Target, the bacterial protein Stage II sporulation E: MYRMHCAEIWGGTRATNEDLSTRALTASLYSNASEGCKGGDIYYFSVCEADMLTRIAIADVVGHGPDVNRIGRWLYDALAAQVNSHEVGDVLARLNRQVVTECGLKAMTTAAVAGFCFADTQLYISYAGHPPLLLWRQDDQCWRPIELKARLEATNLPLGVMKGIPYDQEQIRLVSGDRLFLYTDGLIEAPDAQGQLFGEERLRAILGQVGNESLLHLKQAVLRAIHEHTGGILTHDDMTLIAIEIN

Starting binder, a nanobody: EVQLVESGGGLVQPGGSLRLSCAASGFTISNYLMGWFRQAPGQEREFVALISLNGGYTDYSDSAKGRFTISRDNAKNTVYLQMNSLKPEDTGVYFCAALYIENNRVARNFSFYWGQGTQVTVSS

This is the structural model for those sequences.
Amino acid sequence: MYRMHCAEIWGGTRATNEDLSTRALTASLYSNASEGCKGGDIYYFSVCEADMLTRIAIADVVGHGPDVNRIGRWLYDALAAQVNSHEVGDVLARLNRQVVTECGLKAMTTAAVAGFCFADTQLYISYAGHPPLLLWRQDDQCWRPIELKARLEATNLPLGVMKGIPYDQEQIRLVSGDRLFLYTDGLIEAPDAQGQLFGEERLRAILGQVGNESLLHLKQAVLRAIHEHTGGILTHDDMTLIAIEIN
Amino acid sequence: EVQLVESGGGLVQPGGSLRLSCAASGFTISNYLMGWFRQAPGQEREFVALISLNGGYTDYSDSAKGRFTISRDNAKNTVYLQMNSLKPEDTGVYFCAALYIENNRVARNFSFYWGQGTQVTVSS
């Protein structure tokens, strides 16, 4: 298991199947590209200088274009610019300005940034058109999507769509043993032989069956279910998932 | 079936004004991000303006900012581009564009719907 250090930012676009930990949380991560090349999925973890805040960023660049590496670097830079900040919506706003300006709509990107602060036990979360993170609470043993309350009609859009839009941020108290599941659309868009997509309902059903098991078993169960659904054939899209438990 | 029909183009002298209209049929624009793009001969299609679902946010290219105003009337299912202080470099075919937005997300089939375009020519 990889233990992250203070002020470290770790991740990128490379294929990975690893476990990692910070003071605040433990994670089990899988990411793979559709054709063995670097794909359109980006993931990062960052730890603040005081080892109190862990942030998780996940992004899905539509189209697997040549801009993936630039967007990955820009996300890294956005995280690094305010490594101690729980204002995760600012990370998305900074990245959006760059994607709109440098790439435009053809590099449309969904993203989510979450941050858990050990000192105040708060999860900070913001989306840019990304599938909602799933939350499992230790005390009710049920997986539910974390939905943000929409405040304005043009907020939280995917990156690259419109310059200068706001990215809302919410906070939620979590306790030790609570879990998060982050994923890119490649999981739920995996087709069977008839073209039927795996879908969010199947994903949540698997997570419900294994919700109390280790993060590694949860990751393996999800990947096995998708592999069985596709008949063992790799999808044409990238797949990234991150299973997290609050320490 | 989505259809977008532009009108209001024409020939105008430098410094003049035109108002373009884009009428939508086969759908209601209330759930769509609407925009204008333009294409000069031999050039790539370029962004001009975007407007959010209820008009609360607008975005302009640097060349359009301060001279052009995008607006929408969802009740009339129409989008407008008011172009003032026109310059010869504004010459081109202007296209209306629509992108579906649901719950602040773009649909997985995130294709723009495009109109046929209307010609704008700025010359003396």

The site consists mostly of target loops. The binder's CDR2 lies against the stretch from Leu152 to Pro166, while its CDR3 reaches the target's hydrophobic Leu105, Met108 and Leu157 and acidic Asp185 and Glu189. Numbering is sequential along each chain, not an antibody scheme.

Each round mutates the working design, meaning the best binder so far. All structures and binding changes here are computed, not measured.

## Round 1: Tyr57→Arg

In CDR2, Tyr57 rests against target Leu152, Ala154 and Pro166. Would the binder bind better or worse after Tyr57→Arg?

Prediction: Worse, apparently. The variant cannot be placed reliably, so its contacts are unknown. A charged side chain may suit this nonpolar patch poorly. Tyr57 stays.

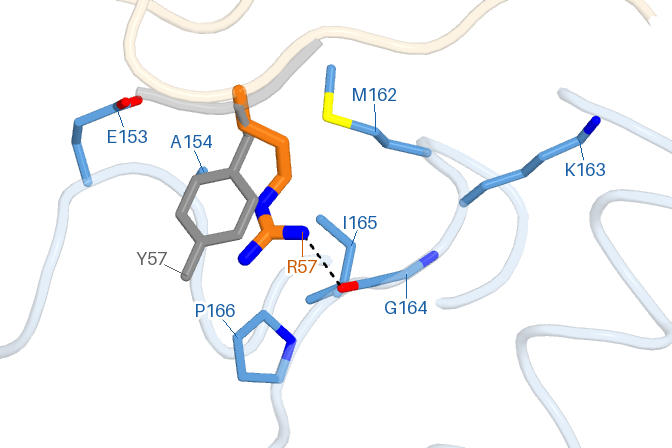
Tyr57→Arg near target Ala154 and Pro166, with the old side chain gray, the new one orange and target residues blue. Throughout, dashed lines are the polar contacts of just the one model drawn; the discussion ignores those that don't recur across predictions.

## Round 2: Asn109→Asp

Asn109, in CDR3, has no lasting contact with the target. Is the effect of Asn109→Asp on affinity enhancing, neutral or detrimental?

Prediction: Neutral. Aspartate finds no steady partner either, and the working design keeps asparagine.

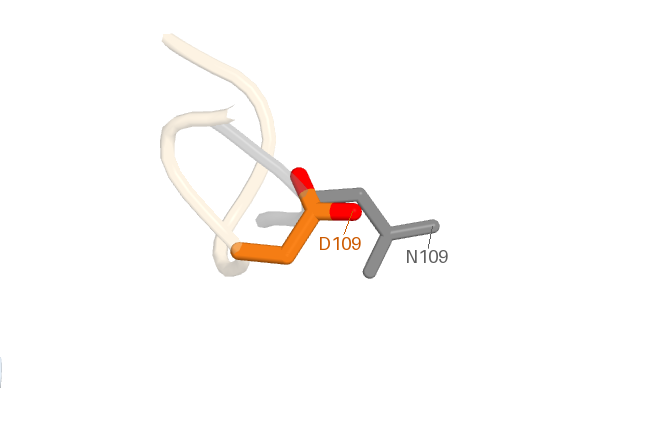
Asn109→Asp, with no target residue near enough to draw.

## Round 3: Ile101→Tyr

Ile101 of CDR3 makes a hydrophobic contact with target Leu157. Is Ile101→Tyr an upgrade?

Prediction: No, a downgrade. No dependable bound structure emerges. The longer, polar-tipped ring perhaps fits badly where isoleucine sits, and the mutation is dropped.

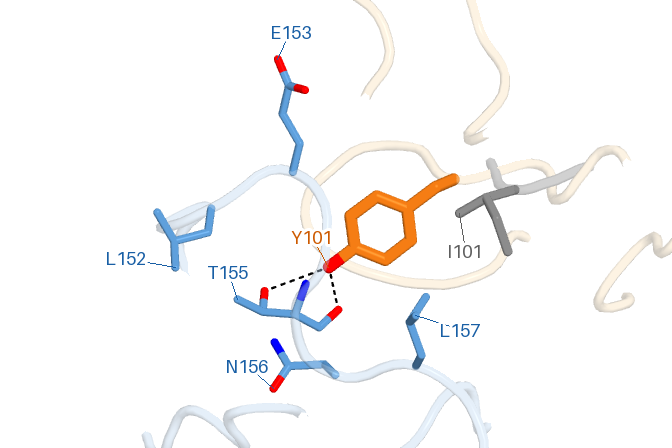
Ile101→Tyr beside target Thr155, Asn156 and Leu157.

## Round 4: Asn54→Ser

Asn54, in CDR2, touches target Glu153 and hydrogen-bonds to it through the binder backbone. Would ordering Asn54→Ser give you a better binder than you have now?

Prediction: No, an equivalent one. Serine keeps both contacts and adds a side-chain hydrogen bond to Glu153, which may merely replace a bond to water. The working design is unchanged.

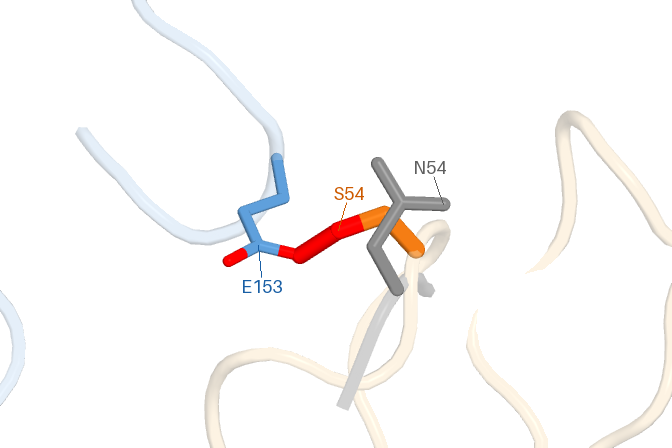
Asn54→Ser next to target Glu153.

## Round 5: Arg105→Leu

Arg105 of CDR3 lies against target Gly129. Would you keep the Arg105→Leu variant or drop it?

Prediction: Drop it; binding suffers badly. The variant's position on the target is uncertain. Arginine's reach or charge may matter near the target's acidic residues, since the Gly129 contact alone hardly explains so large a loss.

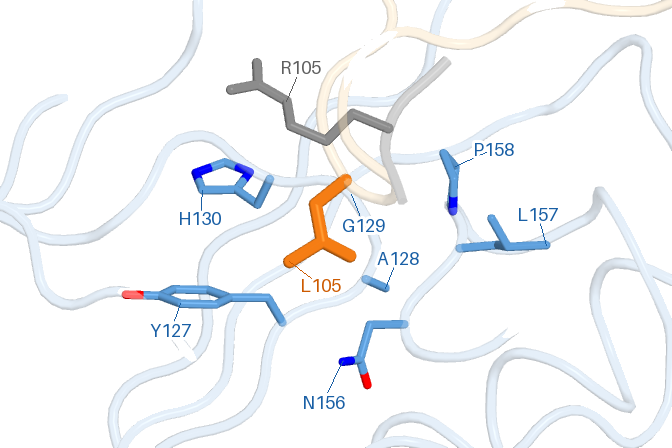
Arg105→Leu, overlaid on the earlier design's pose, near target Gly129, His130 and Pro158.

## Round 6: Arg108→Tyr

Arg108, also in CDR3, forms salt bridges with target Asp185 and Glu189. Would binding be better or worse after Arg108→Tyr?

Prediction: Worse, it seems. The new contacts cannot be read with confidence, but a neutral tyrosine cannot form salt bridges, which is the likely cost. Arg108 remains.

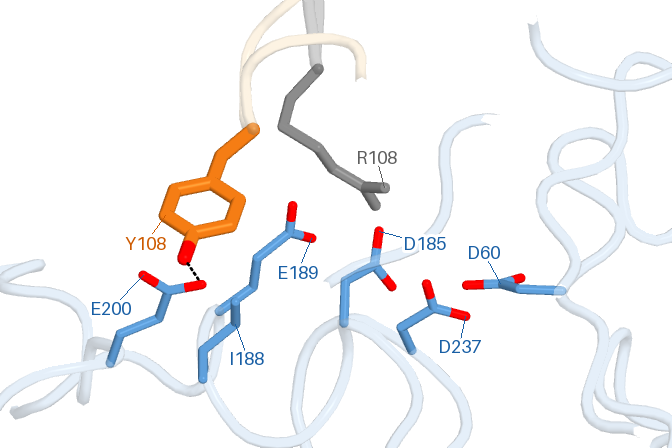
Arg108→Tyr among target Asp60, Asp185, Glu189 and Asp237.

## Round 7: Tyr57→Ile

The binder's Tyr57 still covers target Leu152, Ala154 and Pro166. How would you classify Tyr57→Ile: enhancing, neutral or detrimental?

Prediction: Neutral. Isoleucine keeps target Pro166 and exchanges the other partners for Met162, so one hydrophobic contact plausibly makes up for another. The mutation is not carried forward.

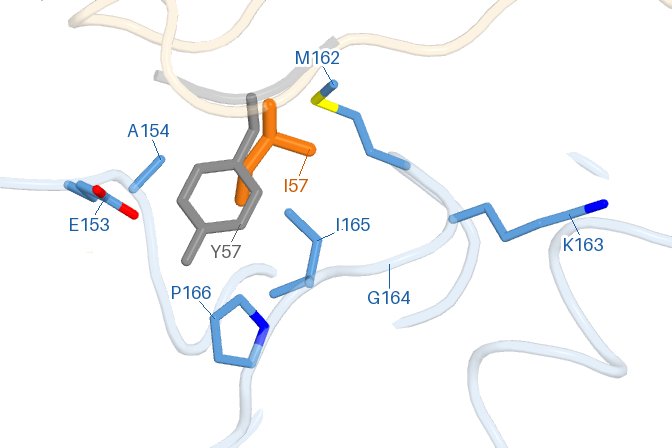
Tyr57→Ile near target Ala154, Met162 and Pro166.

## Round 8: Asn54→Trp

Back in CDR2, Asn54 leans on target Glu153 and offers it a backbone hydrogen bond. Is Asn54→Trp an upgrade?

Prediction: Yes, an upgrade. Tryptophan preserves those contacts and reaches target Leu152, while the binder's Gly55 gains a backbone hydrogen bond to Glu153. The broad ring probably buries surface that neither asparagine nor serine can cover. Trp54 joins the working design.

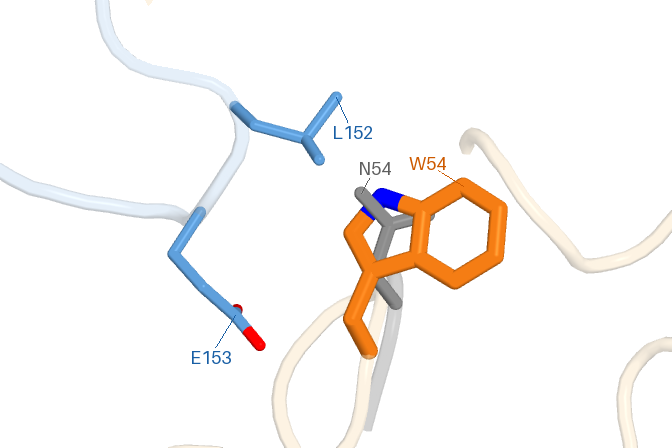
Asn54→Trp beside target Leu152 and Glu153.

## Round 9: Phe110→Trp

Phe110 of CDR3 now sits against target Leu105 and Met108. Would ordering Phe110→Trp give you a better binder?

Prediction: Yes, a better binder. Tryptophan has the same partners and may cover their hydrophobic surface more fully. Elsewhere, binder Leu50 meets target Met162, and binder Leu53 regains a backbone hydrogen bond to target Glu153. Trp110 is carried forward.

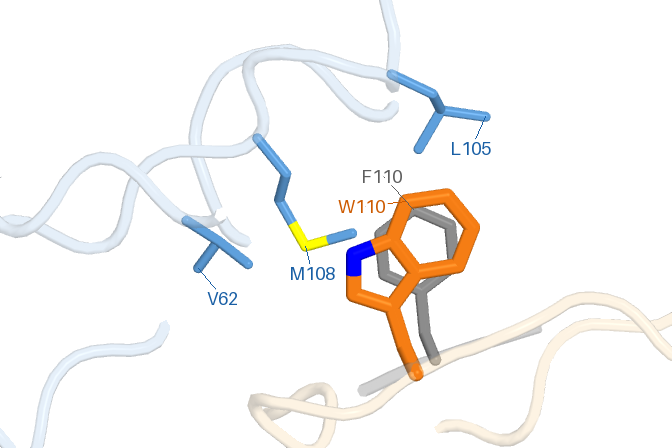
Phe110→Trp with target Val62, Leu105 and Met108.

## Round 10: Ile51→Tyr

Ile51, in CDR2, only grazes target Met162. Would you keep Ile51→Tyr or drop it?

Prediction: Drop it; binding falls sharply. No reliable complex emerges, and so faint a contact does not explain the loss. This position usually faces into the nanobody fold, so tyrosine might distort the base of the loop.

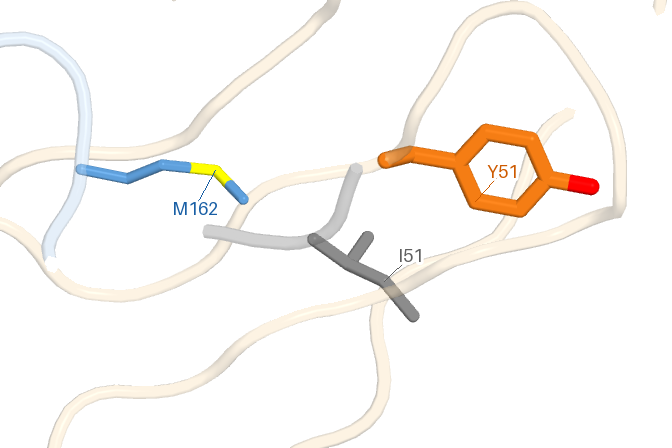
Ile51→Tyr near target Met162.

## Round 11: Tyr57→Asn

In the working design, Tyr57 now contacts target Glu153, Ile165 and Pro166. Would the binder hold better or worse after Tyr57→Asn?

Prediction: Far worse, apparently. Asparagine merely brushes the target. Binder Leu33 also loses target Met162, and binder Leu53 loses its backbone bond to Glu153. A small polar side chain seems unable to supply the packing that tyrosine, or earlier isoleucine, provides. Tyr57 stays.

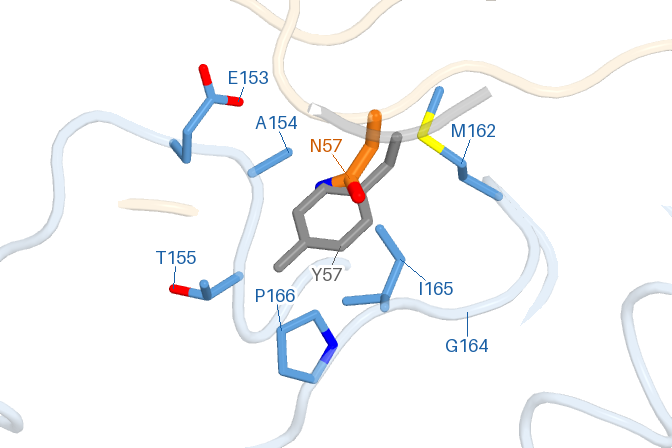
Tyr57→Asn near target Glu153, Ile165 and Pro166.

## Round 12: Arg105→Pro

The binder's Arg105 now lies along target Gly129 and Pro131. Is Arg105→Pro enhancing, neutral or detrimental?

Prediction: Strongly detrimental, and the bound arrangement is unclear. Proline may bend CDR3, but leucine also does badly here, which points to the loss of arginine itself. The mutation is discarded.

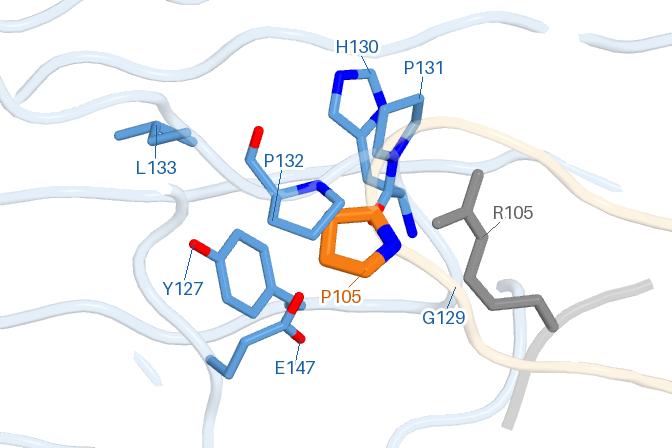
Arg105→Pro, overlaid on the earlier design's pose, near target Gly129, His130 and Pro131.

## Round 13: Gly56→Ile

Gly56 of CDR2 hydrogen-bonds through its backbone to target Glu153. Is Gly56→Ile an upgrade?

Prediction: Yes, an upgrade. The bond survives, and the new side chain rests against Glu153, possibly sheltering the bond from water or stiffening the loop. Ile56 enters the working design.

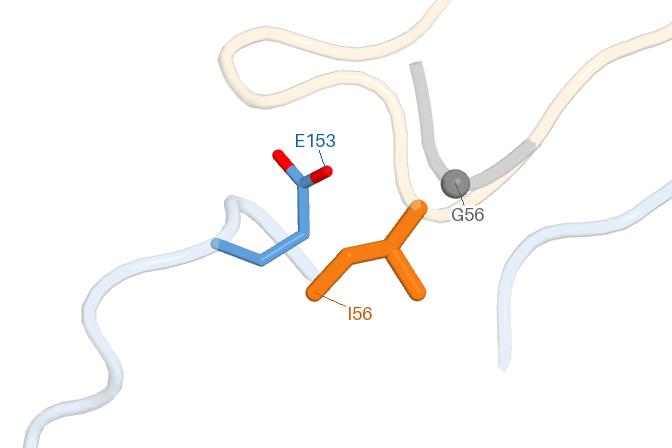
Gly56→Ile next to target Glu153.

## Round 14: Tyr57→Phe

The binder's Tyr57 still touches target Glu153, Ile165 and Pro166. Would ordering Tyr57→Phe, which removes the hydroxyl, give you a better binder?

Prediction: No, a much worse one. The ring keeps target Ile165 and Pro166 but trades Glu153 for Leu152 and Ala154. Binder Trp54 and Asp59 lose hydrogen bonds to the target backbone at Leu152 and Gly164, respectively, and binder Asn104 no longer presses against target Thr155.

Isoleucine also lacks a hydroxyl and is neutral in the starting design, so the likelier cause is a shifted ring unsettling the remodelled CDR2. Tyr57 is retained.

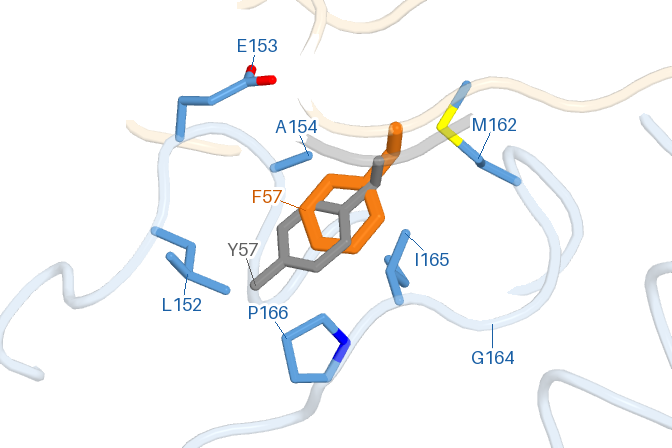
Tyr57→Phe among target Leu152, Glu153, Ala154, Ile165 and Pro166.

## Round 15: Asn109→Asp

The working design has changed since round 2, but its Asn109 still has no steady target partner. Would you keep Asn109→Asp now or drop it?

Prediction: Drop it; binding suffers. Aspartate again makes no lasting contact, yet binder Asp59 loses its hydrogen bond to the backbone of target Gly164. The contacts do not explain this indirect effect.

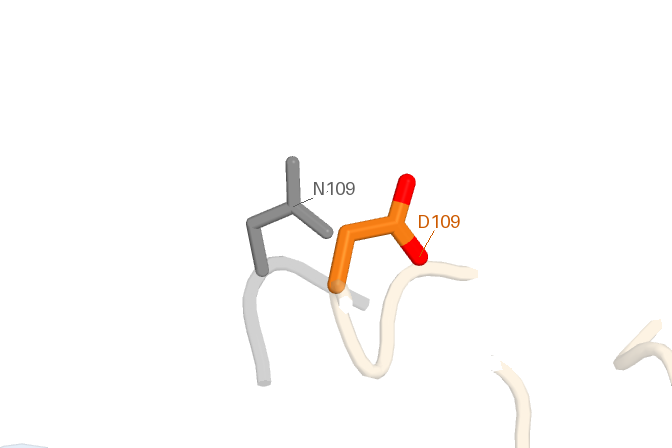
Asn109→Asp, with no target residue close enough to show.

## The resulting design

The best design carries Asn54→Trp, Gly56→Ile and Phe110→Trp. It is predicted to bind far better than the starting nanobody, and its interface is modelled with confidence.

Final sequence: EVQLVESGGGLVQPGGSLRLSCAASGFTISNYLMGWFRQAPGQEREFVALISLWGIYTDYSDSAKGRFTISRDNAKNTVYLQMNSLKPEDTGVYFCAALYIENNRVARNWSFYWGQGTQVTVSS

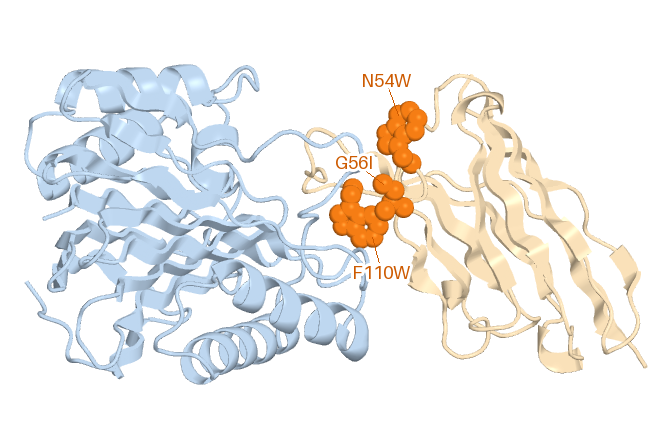
The whole final complex, with the target pale blue, the binder pale orange and the mutated side chains as orange spheres.

## What this target wants

In CDR2, the predictions favor surrounding target Glu153 with hydrogen bonds from Ser52 and the backbone of positions 53 to 56, with bulky nonpolar side chains added at 54 and 56. They favor tyrosine at 57, against target Ile165 and Pro166, and preserving binder Asp59's bonds to the target backbone.

In CDR3, they favor arginine at both 105 and 108. In the final model, Arg105 pairs with target Asp185, and Arg108 with target Asp60, Glu189 and Asp237. They also favor tryptophan at 110, over target Leu105 and Met108, and a compact isoleucine at 101, against target Leu157.

The predictions argue against replacing either arginine, and against tyrosine at binder positions 51 or 101, aspartate at 109, and arginine, asparagine or phenylalanine at 57. A mutation that looks neutral in one design needs checking again once other positions change.